# Side-chain changes in a nanobody against a RelE/StbE family toxin

The site on this type II toxin-antitoxin system mRNA interferase toxin, a RelE/StbE family protein from Bacteria candidate phyla, posed a mixed chemical problem. Its helices placed aromatic and aliphatic side chains among charged and polar ones, next to a strand near the N-terminus. A binder had to cover the nonpolar surface while leaving the polar groups either solvated or paired.

The target sequence: MMNIRFHKNFEKQYKKLKKREQKKVQERLELFLKNPFNSQLNNHSLKGRYTDYRSINITGDLRAIYKFISEEECIFVVVDSHSNLYS

The starting design, a 123-residue nanobody (VHH): AVQLQASGGGFVQPGGSLRLSCAASGFTFSGRSMGWFRQAPGKEREFVSAISRSGGTTYYADSVKGRFTISRDNSKNTVYLQMNSLRAEDTATYYCAAGLGIFSPSYYLVFYWGQGTQVTVSS

Predicted starting complex, target first:
Amino acid sequence: MMNIRFHKNFEKQYKKLKKREQKKVQERLELFLKNPFNSQLNNHSLKGRYTDYRSINITGDLRAIYKFISEEECIFVVVDSHSNLYS
Amino acid sequence: AVQLQASGGGFVQPGGSLRLSCAASGFTFSGRSMGWFRQAPGKEREFVSAISRSGGTTYYADSVKGRFTISRDNSKNTVYLQMNSLRAEDTATYYCAAGLGIFSPSYYLVFYWGQGTQVTVSS
Repeated sequence: MMNIRFHKNFEKQYKKLKKREQKKVQERLELFLKNPFNSQLNNHSLKGRYTDYRSINITGDLRAIYKFISEEECIFVVVDSHSNLYS
Repeated sequence: AVQLQASGGGFVQPGGSLRLSCAASGFTFSGRSMGWFRQAPGKEREFVSAISRSGGTTYYADSVKGRFTISRDNSKNTVYLQMNSLRAEDTATYYCAAGLGIFSPSYYLVFYWGQGTQVTVSS
């Protein structure tokens, strides 16, 4: 069973989201807890500055970035728009 | 609409006990970590206790360990805080909170806050 943690940066970014976006984050994280590789999440590994991190889709534009701490635990570190993540 | 309705506060003498309840609606209660926070006048809100979705893992602030017990009843969508051996320093407004994932003293993200219930410990 996967446990998730939230980095302070994720918390800060989450608090700045509109309420509708915050609800979408919660829905996607609930899906993640049931099945991290649900196709709706588009869960995939990242390269470059985010080597060892993974991304899931929140909305068409919003992404959540996480990494595994152990086999059963991960930490979410970023929630931000696709454009901001690759600028 | 999400509601977290805290109750069970009141006036109590030092050494006494109170049991707080927080009834939840508007979200899937069994999927959420739940917690209690408190805020005294002029102070920042502080973590008190948290409990995992299943109830299998609990966390307590050092100041309340051994005196407070958090529990939950997923069939009633309710989280509880049993407060024993109360001290004047426990005087505060107590808020229940809902999160997701690990909800510990060092690591918490609150998604929903309740309006709180007052606890006053005084001679």

None of these binders was made or tested; structures and outcomes alike were computed. Residues are numbered sequentially along each chain, not by an antibody scheme. Each variant was built from and compared with the parent, the best design up to that point.

## Arg53Trp/Leu109Val

Arg53Trp/Leu109Val made the binder inferior to the parent in predicted binding. In CDR3, Leu109 had rested against target Phe6, Phe10, Glu11 and Tyr14, while Arg53 in CDR2 only grazed target Met1 and Leu33. The variant could not be placed reliably. The shorter valine may have fallen short of the aromatic cluster, but the tryptophan could also have contributed.

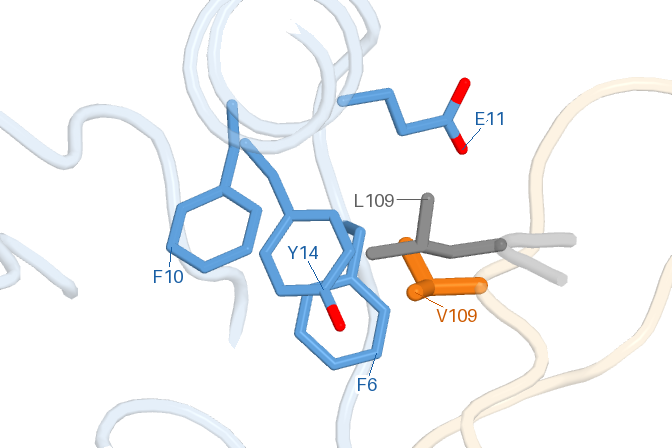
Leu109Val beside target Phe6, Phe10, Glu11 and Tyr14, with the old side chain gray, the new one orange and target residues blue. Each close-up shows one of several predicted models, with close polar atoms joined by dashes; the discussion ignores those that don't recur across predictions.

## Gly101Ile/Tyr107Val

The CDR3 changes Gly101Ile/Tyr107Val were predicted to compromise binding. Gly101 had brushed target Ile4, and Tyr107 had lain against target Arg5 and Phe6. No dependable pose emerged, so crowding at the former glycine and loss of the ring's coverage of the strand remained only possible explanations.

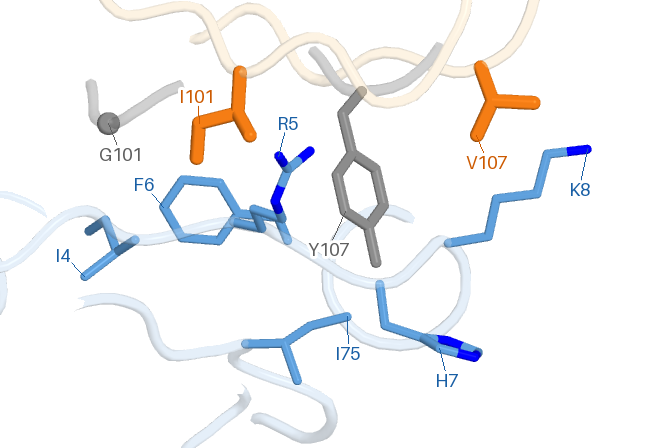
Gly101Ile/Tyr107Val laid onto the parent's pose, near target Ile4, Arg5 and Phe6.

## Arg32Thr/Tyr107Ile

With Arg32Thr/Tyr107Ile, the target was expected to be held more weakly. Arg32 in CDR1 had formed a salt bridge with target Glu30 and a hydrogen bond to target Gln26. Threonine lacks that charge and reach, and isoleucine lacks tyrosine's flat face, although the variant's own contacts were uncertain.

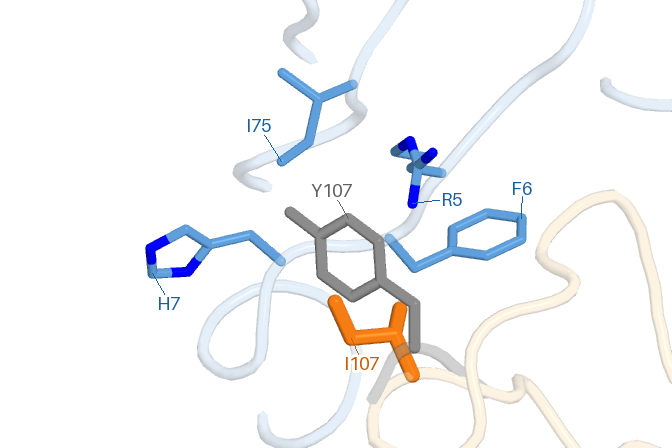
Tyr107Ile superimposed on the parent's pose, near target Arg5, Phe6 and His7.

## Arg32Leu/Leu100Trp

With Arg32Leu/Leu100Trp in place, predicted binding fell. Leu100 in CDR3 had met target Leu29 and Leu33, a natural aliphatic match. Tryptophan may have been too bulky there, and leucine could not supply the polar bonds of Arg32. Without a trustworthy pose, neither explanation could be checked.

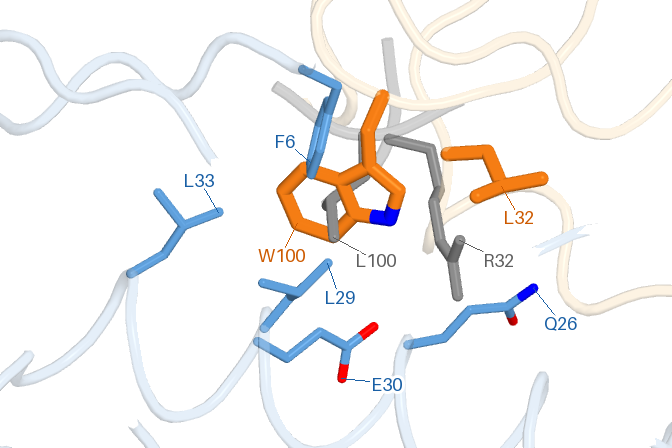
Arg32Leu/Leu100Trp with target Gln26, Leu29, Glu30 and Leu33.

## Arg32Tyr/Tyr112Asn

Carrying Arg32Tyr/Tyr112Asn, the nanobody was predicted to be a stronger binder than the parent. Tyr32 gave up arginine's salt bridge and its bond to target Gln26, but lay against target Glu30 and hydrogen-bonded to it. In CDR3, Tyr112 had both covered and bonded to target Gln26, which Asn112 scarcely reached. Binder Leu100 gained contact with that glutamine.

The salt bridge thus appeared dispensable. Better packing along the helix may have outweighed the lost bonds, though neither change could be credited alone. This variant became the parent.

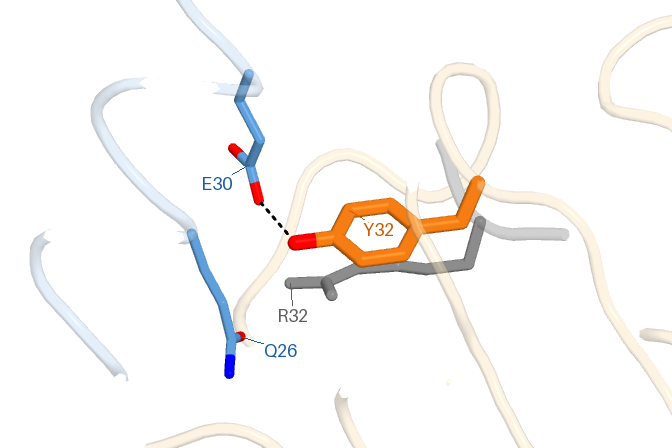
Arg32Tyr beside target Gln26 and Glu30.

## Tyr108Asn/Phe111Arg

In modelled binding, the CDR3 pair Tyr108Asn/Phe111Arg was far inferior to the new parent. Phe111 had nestled among target Phe6, Tyr14, Gln26 and Leu29, with its backbone hydrogen-bonded to that glutamine, whereas Tyr108 only skimmed target Glu11. The variant found no convincing pose, plausibly because a charge suited the largely nonpolar surroundings of Phe111 poorly.

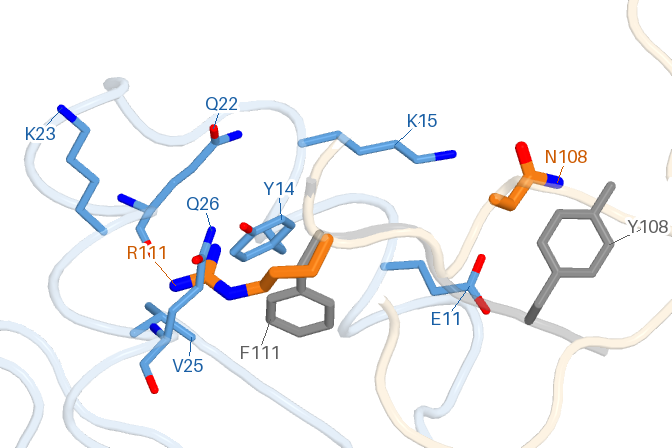
Tyr108Asn/Phe111Arg laid onto the parent's pose, near target Glu11, Tyr14 and Gln26.

## Leu100Asp/Phe111Met

Leu100Asp/Phe111Met was expected to compromise binding severely. Both original side chains had pressed against target Gln26 and Leu29, and Leu100 also reached target Leu33. The new arrangement was unresolved, but a carboxylate is costly to bury against leucines, and flexible methionine may have replaced the rigid ring poorly.

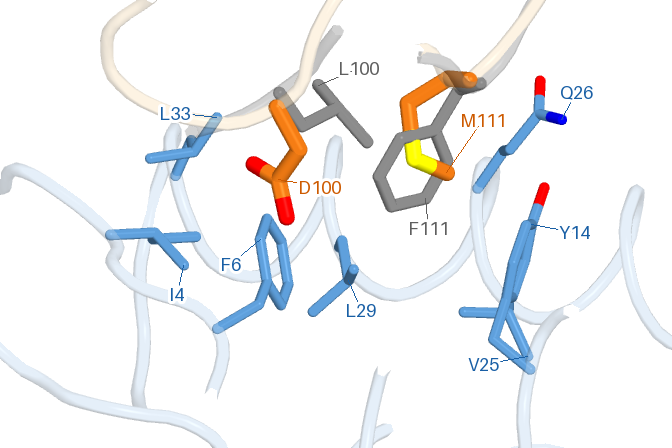
Leu100Asp/Phe111Met overlaid on the parent's pose, with target Phe6, Tyr14, Gln26, Leu29 and Leu33.

## Tyr32Phe/Tyr107Asn

Tyr32Phe/Tyr107Asn weakened the predicted hold on the target. Phe32 lay against target Gln26 and Glu30 but, lacking a hydroxyl, lost the hydrogen bond to the glutamate. In this parent, Tyr107 had contacted target Phe6 and bonded to its backbone; Asn107 only grazed target Arg5 and Phe6. Either loss could have mattered.

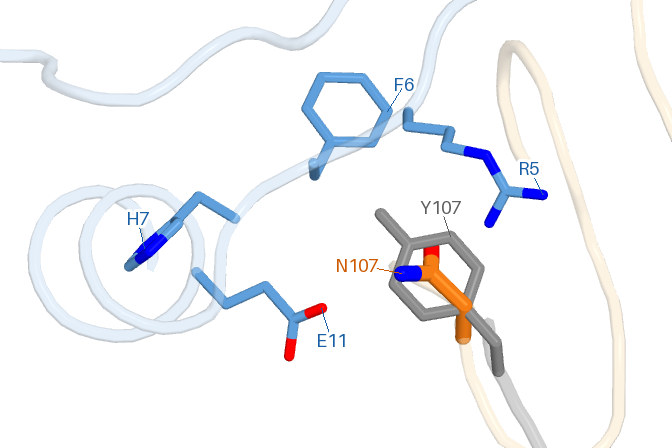
Tyr107Asn beside target Arg5, Phe6, His7 and Glu11.

## Arg53Ser/Tyr107Thr

With Arg53Ser/Tyr107Thr in place, computed binding fell sharply. The parent's Arg53 had rested on target Met1 and hydrogen-bonded to the backbone of target Met2, while Tyr107 bonded to that of target Phe6. Both replacements were polar but perhaps too short to span those gaps. Their positions could not be established.

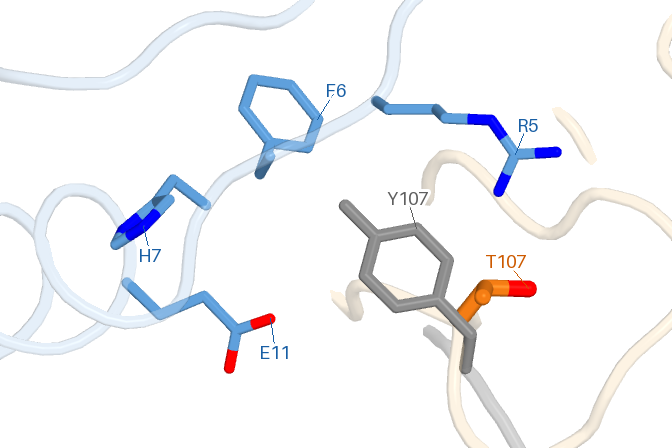
Tyr107Thr laid onto the parent's pose, near target Arg5, Phe6, His7 and Glu11.

## Tyr107Asn/Phe111Gly

Carrying Tyr107Asn/Phe111Gly, the nanobody was predicted to be a much weaker binder than the parent. Glycine removed the ring that had sat among target Phe6, Tyr14 and Leu29, and no reliable pose remained. Tyr107Asn had cost less when paired with Tyr32Phe, which suggested, without isolating it, a substantial role for Phe111.

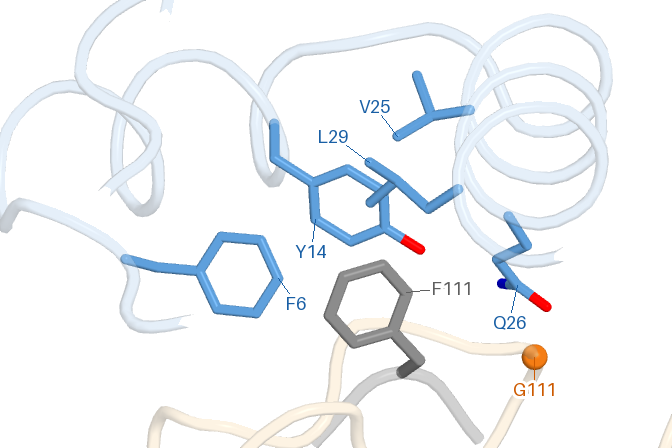
Phe111Gly superimposed on the parent's pose, among target Phe6, Tyr14, Val25, Gln26 and Leu29.

## Tyr107Asn/Phe111Glu

Tyr107Asn/Phe111Glu left the binder far inferior to the parent in predicted affinity. Two rings that had touched target Phe6 were gone, and the binding geometry was uncertain. Variants with either charge at binder position 111 had now fared badly, consistent with a need for nonpolar bulk there.

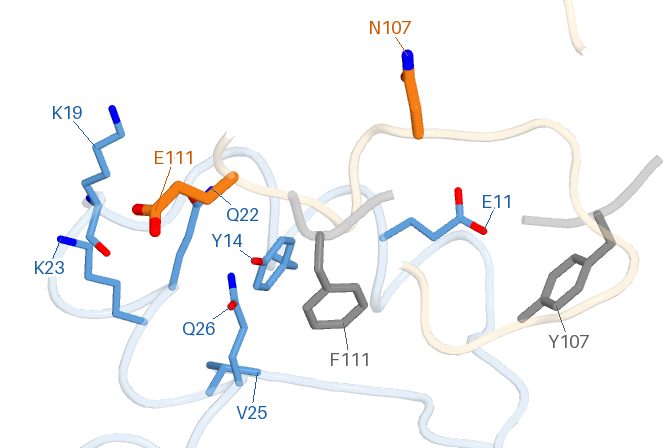
Tyr107Asn/Phe111Glu overlaid on the parent's pose, near target Glu11, Tyr14 and Gln26.

## Phe27Leu/Phe111Tyr

Phe27Leu/Phe111Tyr was predicted to impair binding greatly. Phe27 in CDR1 had made only glancing contact with target Glu30, and the variant could not be positioned with confidence. The space around Phe111 may not have tolerated even an added hydroxyl, or Phe27 may have supported the shape of its own loop.

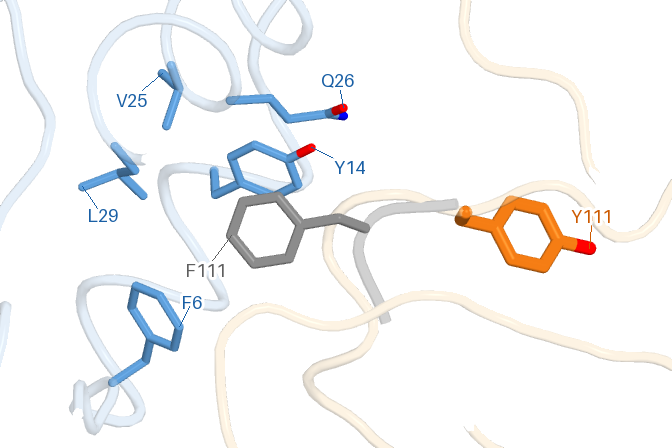
Phe111Tyr laid onto the parent's pose, among target Phe6, Tyr14, Val25, Gln26 and Leu29.

## Tyr32Asn/Tyr108Phe

With Tyr32Asn/Tyr108Phe, the target was expected to be held far more weakly. Tyr32 had covered and bonded to target Glu30, while Tyr108 hardly reached target Glu11. That made the loss of Tyr32 the likelier cause, although no credible pose was available to support the inference.

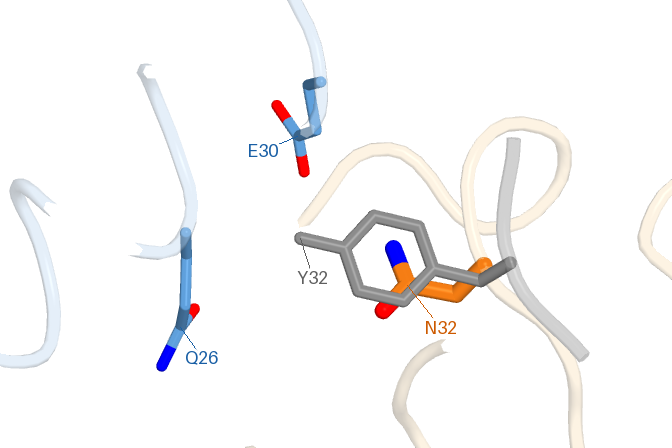
Tyr32Asn beside target Gln26 and Glu30.

## Leu100Asn/Ile102Trp

With Leu100Asn/Ile102Trp in place, modelled binding dropped steeply. Ile102 in CDR3 had lain against target Asn3 and Arg5 and shared a backbone-to-backbone hydrogen bond with target Ile4. The variant's placement was unclear. Tryptophan might have disturbed that pairing, while asparagine offered a polar amide to target Leu29 and Leu33.

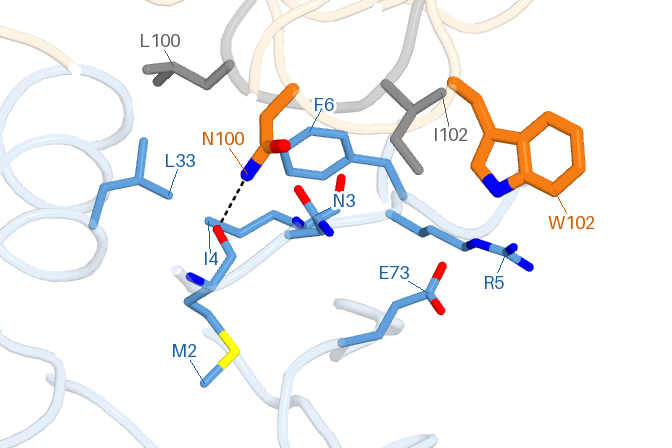
Leu100Asn/Ile102Trp with target Asn3, Ile4, Arg5 and Leu33.

## Gly31Leu/Asn112His

Carrying Gly31Leu/Asn112His, the nanobody was predicted to be a far stronger binder than the parent. Gly31 in CDR1 had only brushed target Leu33, whereas Leu31 settled against target Glu30 and Lys34, presumably along the nonpolar stems of those charged side chains. His112 formed a hydrogen bond to target Gln26, which Asn112 had lacked.

Added packing and the restored bond could both have helped, and their shares were not separated. This variant became the parent, retaining Tyr32.

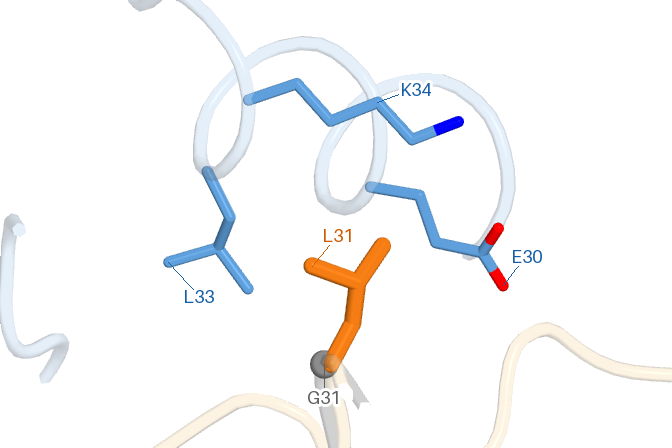
Gly31Leu beside target Glu30, Leu33 and Lys34.

## Leu31Glu/Arg53Asn

In predicted binding, Leu31Glu/Arg53Asn was far inferior to this parent. Leu31 had covered target Glu30 and Lys34, and Arg53 had engaged target Met1, Leu33 and the Met2 backbone. Neither replacement kept a consistent contact, and binder Leu100 lost its packing against target Gln26. Repulsion between the new glutamate and target Glu30 may have added to the cost.

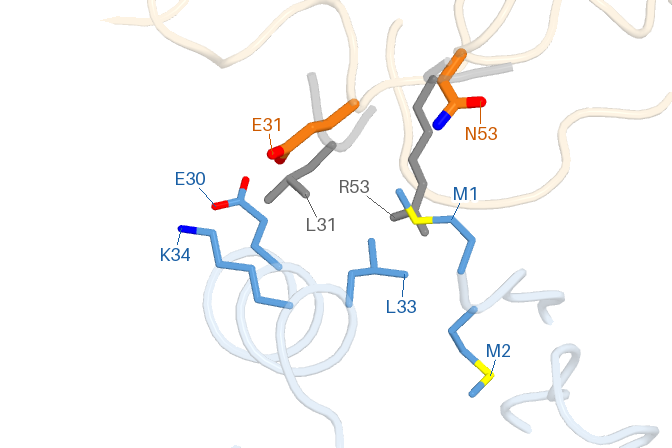
Leu31Glu/Arg53Asn with target Met1, Met2, Glu30, Leu33 and Lys34.

## Arg53Ile/Ile102His

Arg53Ile/Ile102His was expected to compromise binding. Ile53 merely grazed target Met1 and lost the bond to target Met2. His102 preserved the backbone pairing with target Ile4 and the contact with target Arg5, but not that with target Asn3. Elsewhere, binder Leu31 gained contact with target Met1 while Leu100 lost target Gln26. The gain apparently did not offset the losses.

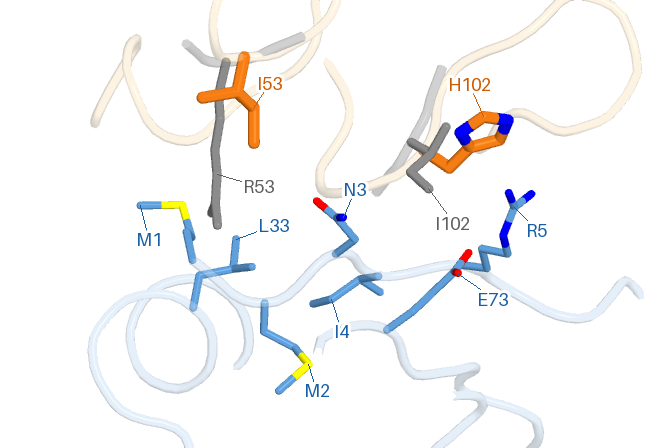
Arg53Ile/Ile102His with target Met1, Met2, Asn3, Ile4 and Arg5.

## Ile102His/Tyr108Lys

Ile102His/Tyr108Lys loosened the predicted hold on the target. His102 again kept its backbone bond and its contact with target Arg5 while losing target Asn3. Lys108, like the tyrosine, scarcely met target Glu11 and formed no salt bridge. Reduced packing on the strand was a plausible cause, though the contacts differed little.

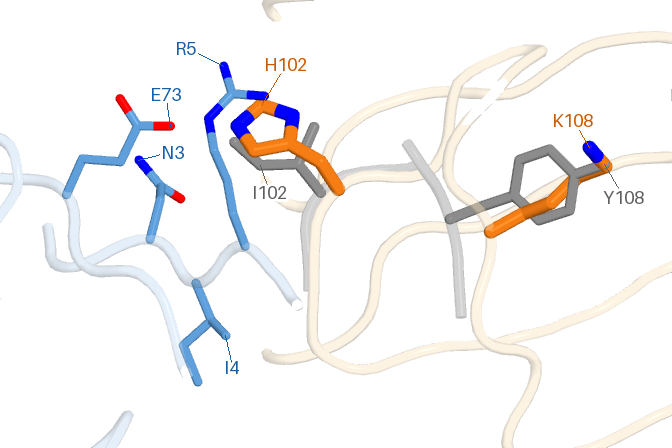
Ile102His/Tyr108Lys with target Asn3, Ile4, Arg5 and Glu73.

## Thr28Asn/Arg53Val

With Thr28Asn/Arg53Val in place, computed binding fell. In CDR1, Thr28 had skimmed target Glu30, and Asn28 remained marginal near target Glu30 and Lys34. Val53 still met target Met1 but lost target Leu33 and the bond to target Met2. Binder Leu100 and Leu109 also lost target Gln26 and Tyr14, respectively, suggesting that the disturbance spread into CDR3.

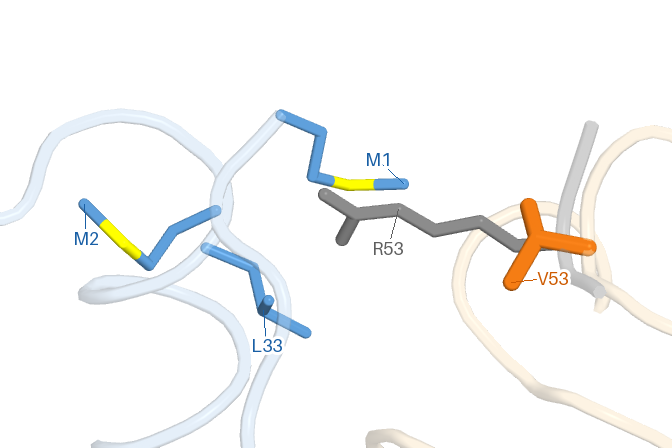
Arg53Val beside target Met1, Met2 and Leu33.

## Gly31Leu/Arg32Tyr/Tyr112His

The best design came from Arg32Tyr/Tyr112Asn followed by Gly31Leu/Asn112His. It was predicted to bind far better than the starting design, and its interface was modelled with confidence.

Its sequence: AVQLQASGGGFVQPGGSLRLSCAASGFTFSLYSMGWFRQAPGKEREFVSAISRSGGTTYYADSVKGRFTISRDNSKNTVYLQMNSLRAEDTATYYCAAGLGIFSPSYYLVFHWGQGTQVTVSS

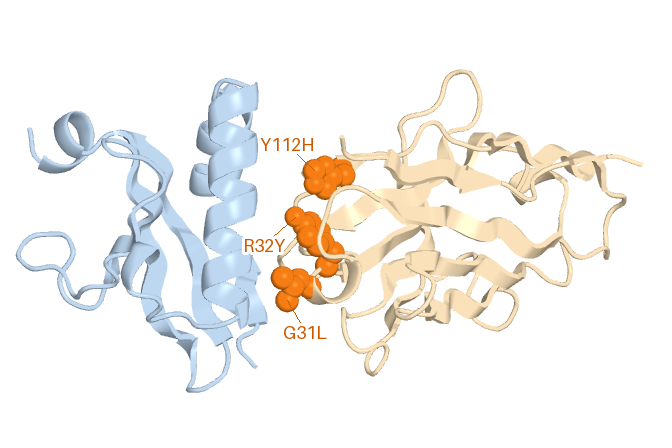
The whole final complex, with the target pale blue, the binder pale orange and the side chains that differ from the start as orange spheres.

## What the target wants from a binder

The predictions favored a hydrophobic center supplied by CDR3: Leu100 against target Leu29 and Leu33, Leu109 against target Phe6, Phe10 and Tyr14, and Phe111 against target Phe6, Gln26 and Leu29. Along the strand, they favored aliphatic Ile102, with its backbone paired to target Ile4, and aromatic Tyr107 against target Arg5.

Around that center, they favored side chains with enough reach to pack or hydrogen-bond: Leu31 across target Glu30 and Lys34, Tyr32 bonded to target Glu30, His112 bonded to target Gln26, and Arg53 extending to the backbone of target Met2.

They disfavored charge or lost bulk at binder position 111, where even methionine and tyrosine appeared only in much poorer variants. Polar or oversized residues at 100, rings at 102, smaller residues at 53 and 107, and an acid at 31 also accompanied weaker predicted binding. Because every variant carried two changes, these preferences were inferred from pairs, and were best supported at positions changed repeatedly.